The target is a putative toxin-antitoxin system toxin component of the PIN family, from unclassified Verrucomicrobiota.

Target sequence: MKVVFDTNIVASACFWRGTPFDCLVAWAQGRCDAVVSPAILAEYHEILEELRLEYPNRKTVQWADALAGSALLVFPSERATGATTDFDDEMILECALAAEADYIITGDKKHLLPLIEYHGTRIITATVFLRLVAG

Starting nanobody, numbered sequentially along the chain: QVQLVESGGGLVQAGGSLRLSCGASGTRIRRYDMGWYRQASGKQRELVASIDTSGSTDYADSVKGRFTISRDNAKNTVYLQMNSLKPEDTAVYYCKAERSLYDITLRYWGQGTQVTVSS

Computed backbone of the complex, before any changes:
């Protein structure tokens, strides 16, 4: 199954041991195929740089580097303008569309989760994803 | 480090107007839900107005129709336009930035700016 991880999932997984961390572990164990685009990799890098400055002594896992090296890279050509009211969520939808992803993993109850799906890609929480891959 | 700095407070007569600004550094506010809170002497801090990342706004009943929150992500600044000011609006006004990282909440406050409304 192909999945796109929302930026906040990756950022949380790098700095904390919680449900987002378990999602990235499931990917690293080969239980799904992660998909990235240049835009969302840039967004991952930006927020992680900010968090590193805020928590300079916190040990982190380099999930964004792992995704950059091992995830499926796509180059979106179709815009998701107007699909959501949040600009940052548009790049997640565009990546999913380009990859024909099965799932988007997010905690965004305001903008992404209410869509339920986007052009055949289902939008689910980290908890639901972990149940799907637990088999 | 993320810092929020409020400005534009001061002394104003009832019926007058003020515009508060909250300038951010160390982050881009486009990723944050932003809000203005106020605390009058001897009272609890209360929400005045909020604006989320999509531009959707919410207001306390006591300020609806008089106050307007706005954001300029390019200037990394949030504003509170305060019209028809009343003595009851006298308080220290604080800017807040908040972002959810699924199971973690990042929250930052400014140091506040005093607004005093005289009769």
């Amino acid at each position: 199954m192909k999945v796109v991880f929302d930026t906040n999932i990756v950022a949380s997984a790098c700095f904390w041991r919680g449900t987002p961390f378990d999602c990235l572990v499931a990917w690293a164990q080969g239980r799904c195929d992660a998909v990235v685009s240049p835009a969302i990799l840039a967004e991952y890098h930006e927020i992680l740089e900010e968090l590193r400055l805020e928590y300079p002594n916190r040990k982190t896992v380099q999930w964004a580097d792992a995704l950059a090296g091992s995830a499926l890279l796509v180059f979106p050509s179709e815009r998701a303008t107007g699909a959501t009211t949040d600009f940052d969520d548009e790049m997640i939808l565009e990546c999913a569309l380009a990859a024909e992803a099965d799932y988007i993993i997010t905690g965004d109850k305001k903008h992404l989760l209410p869509l339920i799906e986007y052009h055949g890609t289902r939008i689910i929480t980290a908890t639901v994803f972990l149940r799907l891959v637990a088999g | 480090q993320v810092q929020l700095v409020e400005s534009g407070g001061g002394l104003v007569q009832a019926g007058g107007s003020l515009r508060l600004s909250c300038g951010a550094s160390g982050t881009r506010i486009r990723r944050y839900d932003m809000g203005w809170y106020r605390q009058a002497s001897g009272k609890q801090r209360e929400l005045v107005a909020s604006i989320d990342t999509s531009g959707s706004t919410d207001y306390a009943d006591s300020v609806k129709g008089r106050f307007t929150i706005s954001r300029d992500n390019a200037k990394n600044t949030v504003y509170l336009q305060m019209n028809s000011l009343k003595p009851e609006d006298t308080a220290v006004y604080y800017c807040k930035a908040e972002r959810s990282l699924y199971d973690i909440t990042l929250r930052y406050w400014g140091q506040g700016t005093q607004v005093t409304v005289s009769s």

All structures and binding effects described here are computed, and none has been measured.

## Step 1: CDR3

The binder edits S100N, L101W, Y102L and I104G rank far lower than the starting design, which remains the parent. In the parent, S100 hydrogen-bonds through its backbone to target N8, L101 packs against target N8, W16 and L51, Y102 against target I9 and P20, and I104 against target W16. The variant cannot be placed reliably. Resizing three packing side chains at once probably spoils the loop's fit.

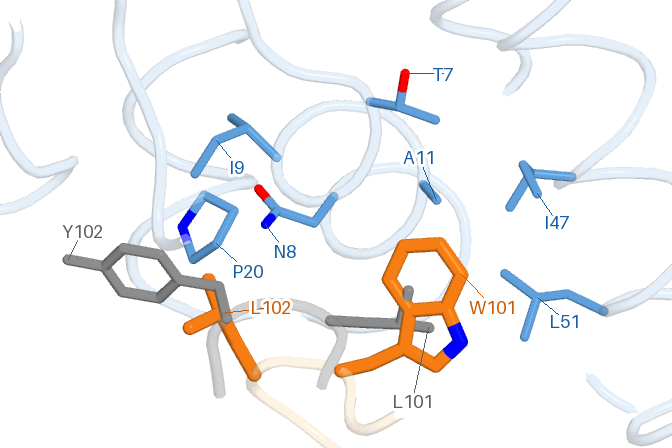
Y102L and L101W near target N8, I9, P20 and L51, with old side chains gray, new ones orange and target residues blue. In every panel, a dashed line is a polar contact in that particular model; a bond that most other predictions lack is treated as absent in the text.

## Step 2: All three loops

With T27W, S54A, L101I and Y102T, predicted affinity decreases sharply, and the parent stands. Binder T27 hydrogen-bonds to target E50, and S54 rests on target T85. Both lose their hydroxyls, while β-branched residues enter CDR3. Without a dependable pose, the contributions cannot be separated.

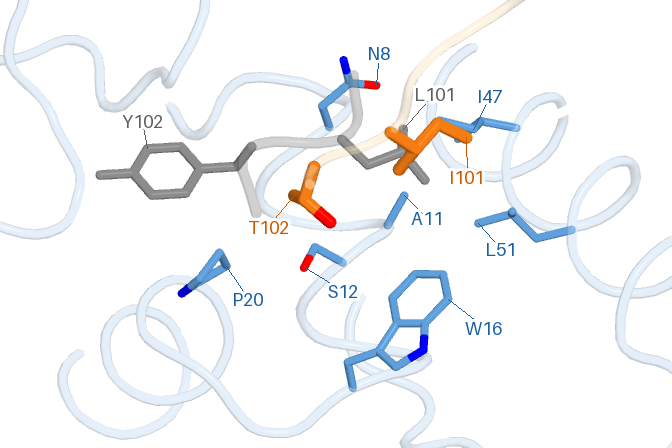
Y102T and L101I beside target N8, W16, P20 and L51.

## Step 3: CDR2 and CDR3

S54G, R99H, S100G and Y102G are predicted to be deleterious and are not kept. The parent's R99 hydrogen-bonds to target N8 and packs on target I47, and histidine has a shorter reach. Two new glycines may also loosen CDR3, although the model is too uncertain to show this.

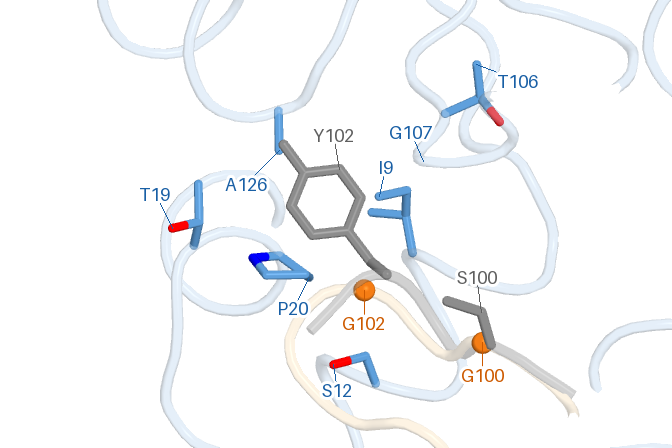
Y102G and S100G with target I9, S12, P20 and A126.

## Step 4: CDR1 and CDR2

The pair R31P and T53R ranks lower, so the parent is retained. Binder R31 forms salt bridges with target E43, E46 and E50, which proline cannot make, and T53 hydrogen-bonds to target D86. No clear binding mode emerges, and the result judges only this pair in this background.

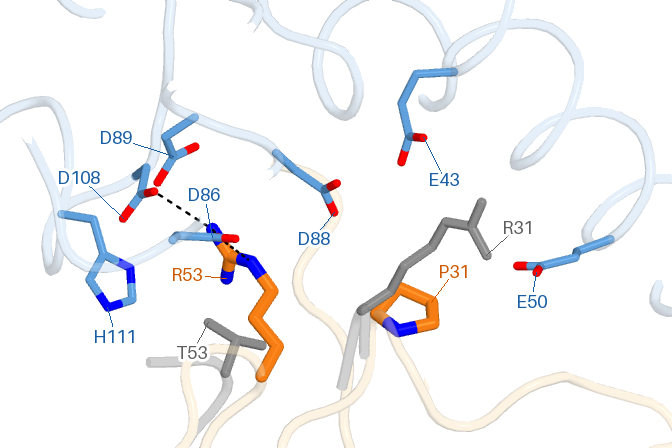
T53R and R31P among target E43, E50, D86 and D89.

## Step 5: CDR1 and CDR3

For T27I with Y102K, the predicted effect is strongly negative, and the parent is unchanged. Isoleucine cannot reproduce the hydrogen bond from binder T27 to target E50. Lysine brings a charge to the largely nonpolar patch around target I9, P20 and A126. Either could be costly, but the variant's position is unresolved.

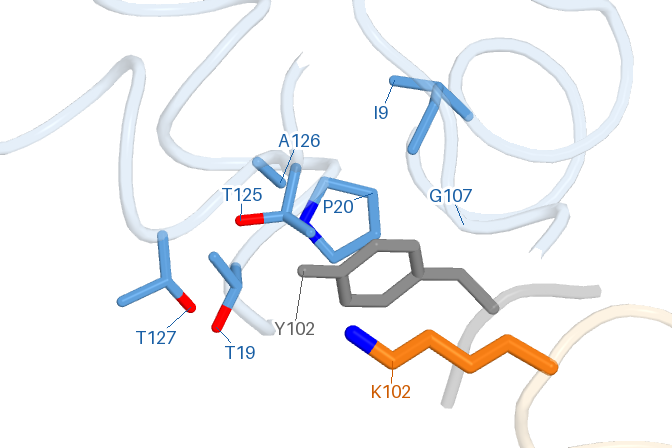
Y102K near target I9, P20 and A126.

## Step 6: CDR1 and CDR3

R30G, D33T, Y102F and L106Y rank far lower and are discarded. The parent's R30 pairs with target E43, E46 and D88, and its D33 with target K110. The edits remove these charges, delete the hydroxyl at binder position 102 and enlarge the side chain touching target L51. No trustworthy complex is available to show which matters most.

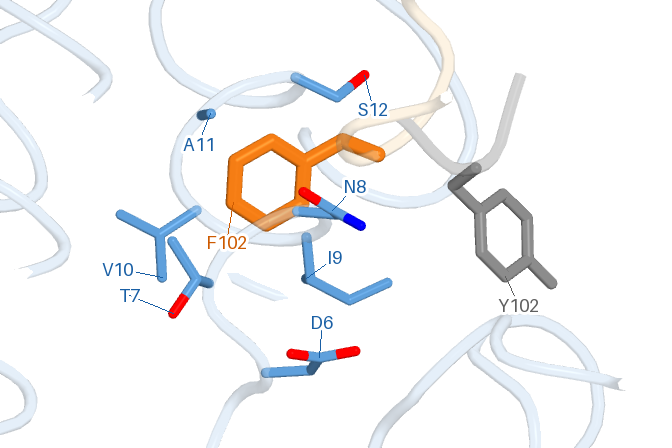
Y102F, laid onto the parent's pose, with target N8, I9, A11 and S12.

## Step 7: CDR1 and CDR3

Predicted affinity decreases greatly with R28V, L101Q, Y102E and D103G, and none is adopted. In the parent, R28 forms a salt bridge with target E46, and D103 hydrogen-bonds to target S12. The variant, whose pose is uncertain, gives up both groups and puts polar side chains at two packing positions, where shedding water is likely to be expensive.

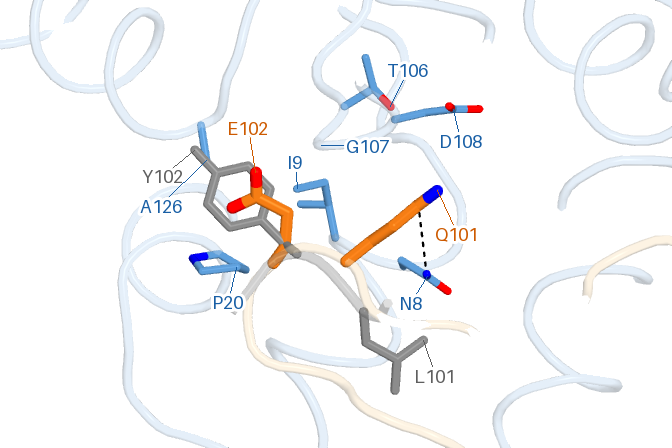
Y102E and L101Q beside target N8, I9, P20 and A126.

## Step 8: CDR2 and CDR3

T53R, S54G, G55H and R99Y together rank higher, and this variant becomes the parent. Where binder T53 made a hydrogen bond to target D86, R53 forms salt bridges with target D86, D89 and D108 and packs against target H111. A long, positive side chain suits this acidic cluster.

Binder G54 only grazes the target, and H55 makes no lasting contact. Y99 keeps the packing on target I47, although the hydrogen bonds from binder positions 99 and 100 to target N8 disappear. The salt bridges are a plausible source of the gain, but no edit is tested alone.

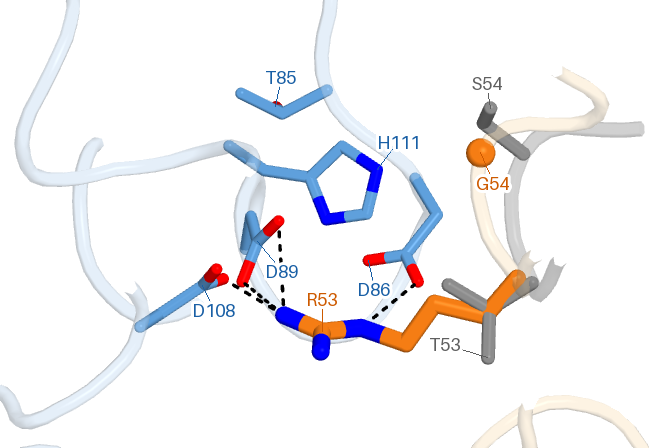
T53R and S54G with target T85, D86, D89, D108 and H111.

## Step 9: CDR3

The predicted effect of L101F with Y102G is negative, leaving the parent in place. Phenylalanine is bulkier and stiffer than the leucine that fits among target N8, W16 and L51. Glycine removes the ring that lies on target I9 and P20. The modelling does not settle on a new arrangement.

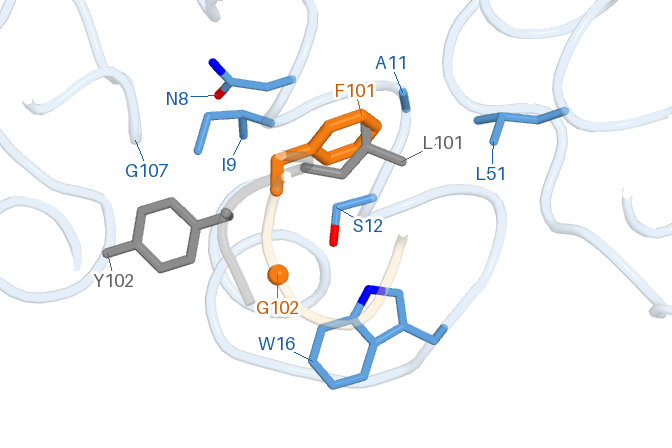
Y102G and L101F near target N8, I9, W16 and L51.

## Step 10: CDR2 and CDR3

R53T with Y102G is predicted to be about neutral, and the parent is kept. Binder T53 replaces the arginine's salt bridges with hydrogen bonds to target D86 and H111. G102 makes no steady contact, but its neighbors adjust: L101 leaves target L51 and gains a backbone hydrogen bond to target S12, while D103 bonds to the backbone of target T19.

The binder's Y102 is therefore dispensable here despite its extensive contacts. Step 9 shares Y102G, so L101F is the likelier cause of that decrease, unless R53T is compensating here.

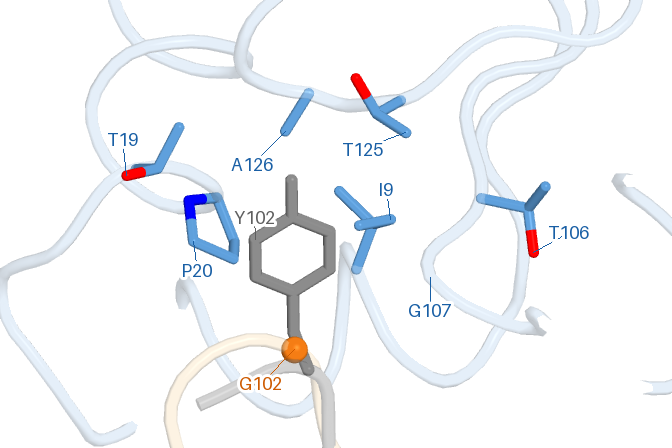
Y102G with target I9, T19, P20 and A126.

## Step 11: CDR1 and CDR3

With R31P and D103P, predicted affinity increases greatly, giving a new parent. Binder P31 gives up the salt bridges to target E43, E46 and E50 and packs against E43 instead. D103 only brushed target T19 and P20, whereas P103 packs on target W16, whose aromatic ring is a good partner for proline.

The pose shifts. Binder V2 now packs on target E50, R30 on target M91 and Y32 on target I47, while the bonds from binder T27 to target E50 and from binder R30 to target E46 are lost. The prolines may stiffen both loops in shapes that pack better. R31P also appears in the lower-ranked step 4, which suggests that its value depends on the surrounding edits or that D103P supplies much of the gain.

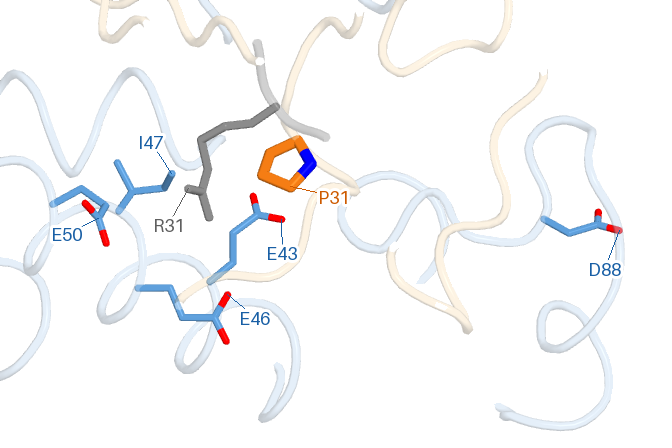
R31P beside target E43, E46, I47 and E50.

## Step 12: CDR3

Y99F and I104L are predicted to be strongly deleterious and are dropped. In the shifted pose, binder Y99 hydrogen-bonds to the backbone of target N8 and packs on N8 and I47, while binder I104 lies against target W16 and Y55. The edits remove just a hydroxyl and move a branch point, yet no reliable pose remains. At least one site appears to need a precise fit.

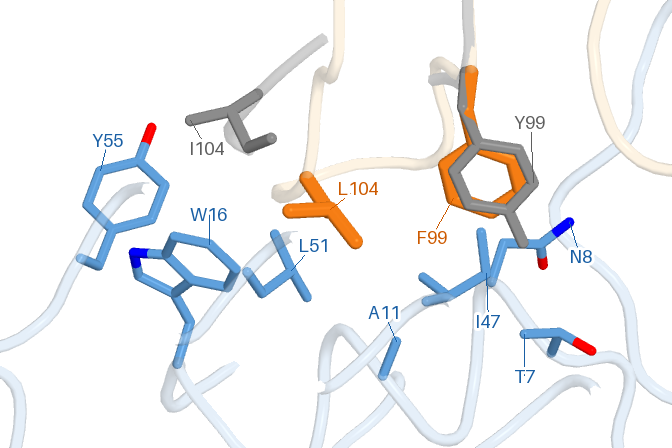
Y99F and I104L, laid onto the parent's pose, near target N8, W16, I47 and Y55.

## Step 13: All three loops

The parent stays after P31H, R53T, Y99T and L101S, which rank far lower. Binder P31 packs on target E43, R53 now pairs with target D6, E90 and D108, and L101 sits among target N8, A11, S12 and L51. The variant's placement is doubtful. Since R53T was tolerated in step 10, albeit in another pose, the lost proline and smaller CDR3 side chains are likelier causes.

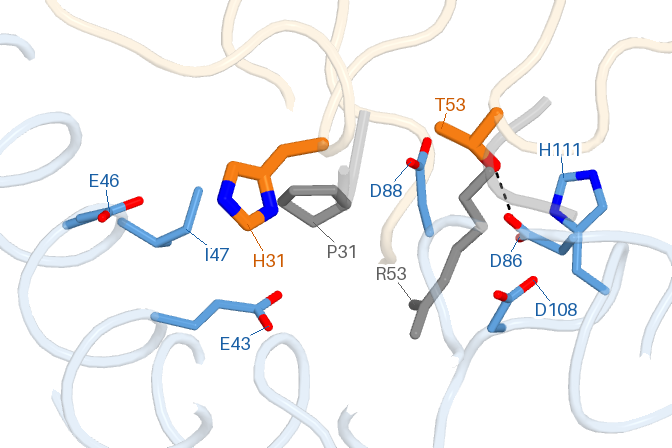
R53T and P31H with target E43, I47, D108 and H111.

## Step 14: CDR2 and CDR3

G54A, Y99L, Y102N and I104V have a large negative predicted effect and are not carried forward. The parent's G54 lightly contacts target H111, and its Y102 packs on target P20 and bonds through its backbone to target S12. Leucine at 99 cannot hydrogen-bond as tyrosine does, and valine at 104 offers less surface to target W16 and Y55. These are possible costs, as no convincing pose is found.

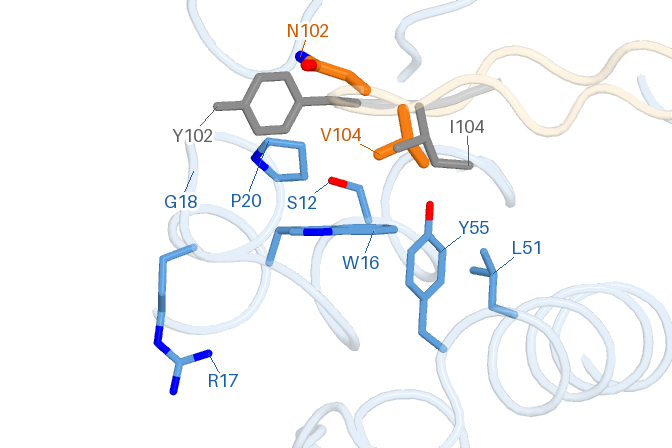
Y102N and I104V near target S12, W16, P20 and Y55.

## Step 15: All three loops

Y32L, R53Y, G54Y and I104F cause a steep decrease in predicted affinity, so the parent holds. The binder loses the Y32 ring that packs on target I47 and the R53 charge that faces the acidic cluster. New rings may crowd target H111 and W16, though the complex is too poorly defined to confirm a clash.

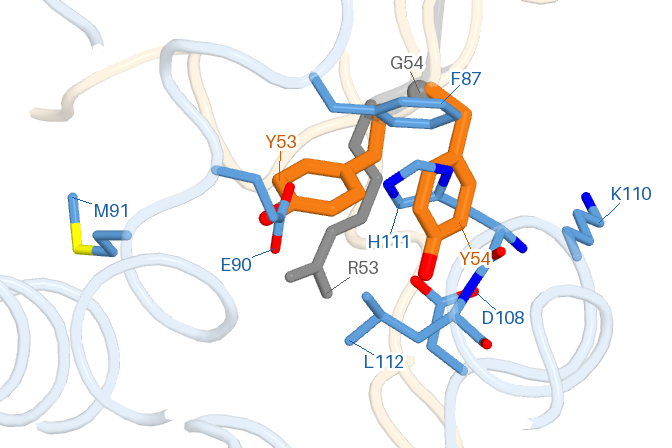
R53Y and G54Y, laid onto the parent's pose, beside target E90, D108, K110 and H111.

## Step 16: CDR1 and CDR3

The combination R28L, R30G, Y99R and Y108F ranks far lower and is set aside. The parent's R28 packs on target E46, its R30 packs on target M91, and its Y108 hydrogen-bonds to target E50 through a hydroxyl that phenylalanine lacks. Arginine at 99 served the starting pose but may not suit the shifted one. The variant yields no firm structure to test this.

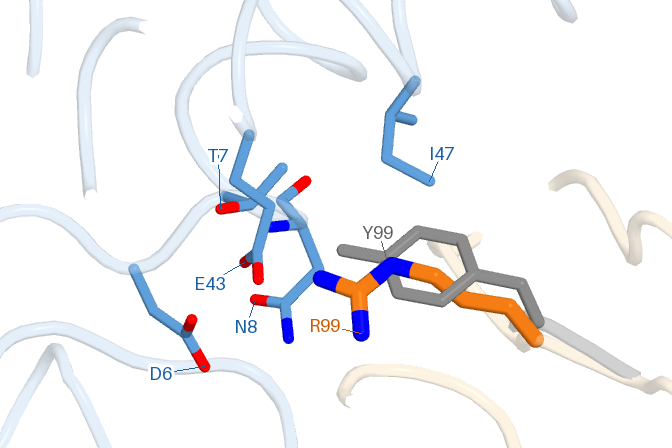
Y99R, laid onto the parent's pose, with target N8, E43 and I47.

## Step 17: CDR1 and CDR3

R30L and T105S are predicted to be beneficial and are both kept. Binder L30 only skims target D89 and M91, and position 105 has no steady contact before or after, so direct contacts do not explain the gain.

Neighboring residues may be settling differently. Binder R28 gains a salt bridge to target E46, and P31 adds packing on target I47. Binder R53 exchanges target D6 and D108 for E43, while N73 loses a hydrogen bond to target D89.

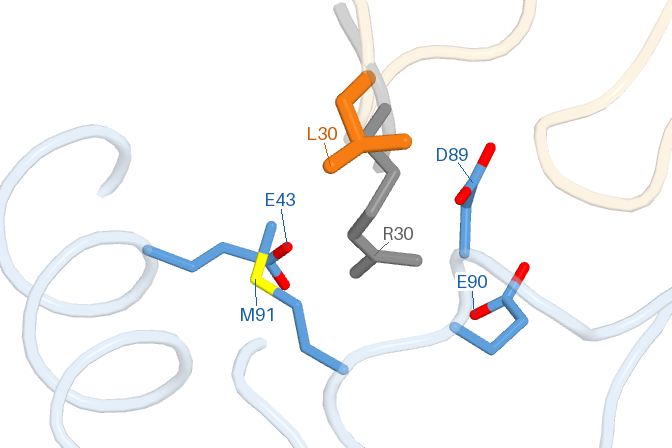
R30L near target E43, D89, E90 and M91.

## What the target wants

The best design comes from step 17 and carries R30L, R31P, T53R, S54G, G55H, R99Y, D103P and T105S. It ranks far higher than the start, with a confidently predicted interface.

Final sequence: QVQLVESGGGLVQAGGSLRLSCGASGTRILPYDMGWYRQASGKQRELVASIDRGHSTDYADSVKGRFTISRDNAKNTVYLQMNSLKPEDTAVYYCKAEYSLYPISLRYWGQGTQVTVSS

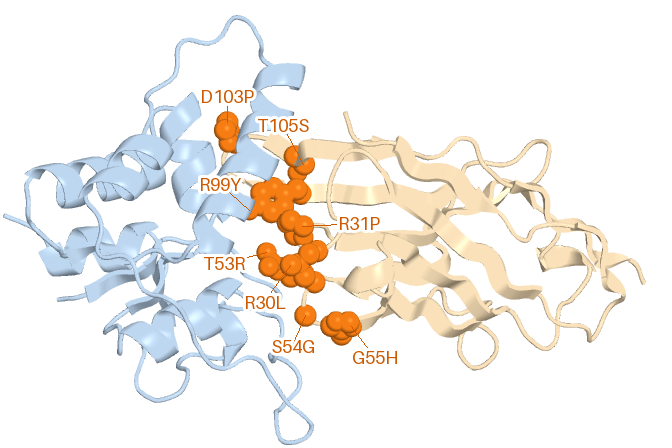
The final complex, with the target pale blue, the binder pale orange and side chains that differ from the start as orange spheres.

The predictions favor a closely fitted, mostly nonpolar CDR3. Binder Y99 supplies a ring against target I47 and a hydrogen bond to the backbone of target N8. Medium-sized aliphatic side chains at binder 101, 104 and 106 cover target A11, W16, L51 and Y55, and P103 adds packing on W16. Binder Y102 contacts target S12 and P20, but its ring was dispensable in one background. In CDR1, P31 and Y32 pack around target I47.

The acidic surface is served by binder R28 at target E46, R53 at target E43 and E90, and the Y108 hydroxyl at target E50. More positive charge is not always favored, since arginines at binder 30, 31 and 99 are all replaced along the way.

The predictions argue against replacing L101, or disturbing Y99 and I104 in the final pose, even conservatively. They also disfavor bulky aromatics at binder 53 and 54. Each warning rests on edits made in combination, so it is firmer for the group than for any single residue.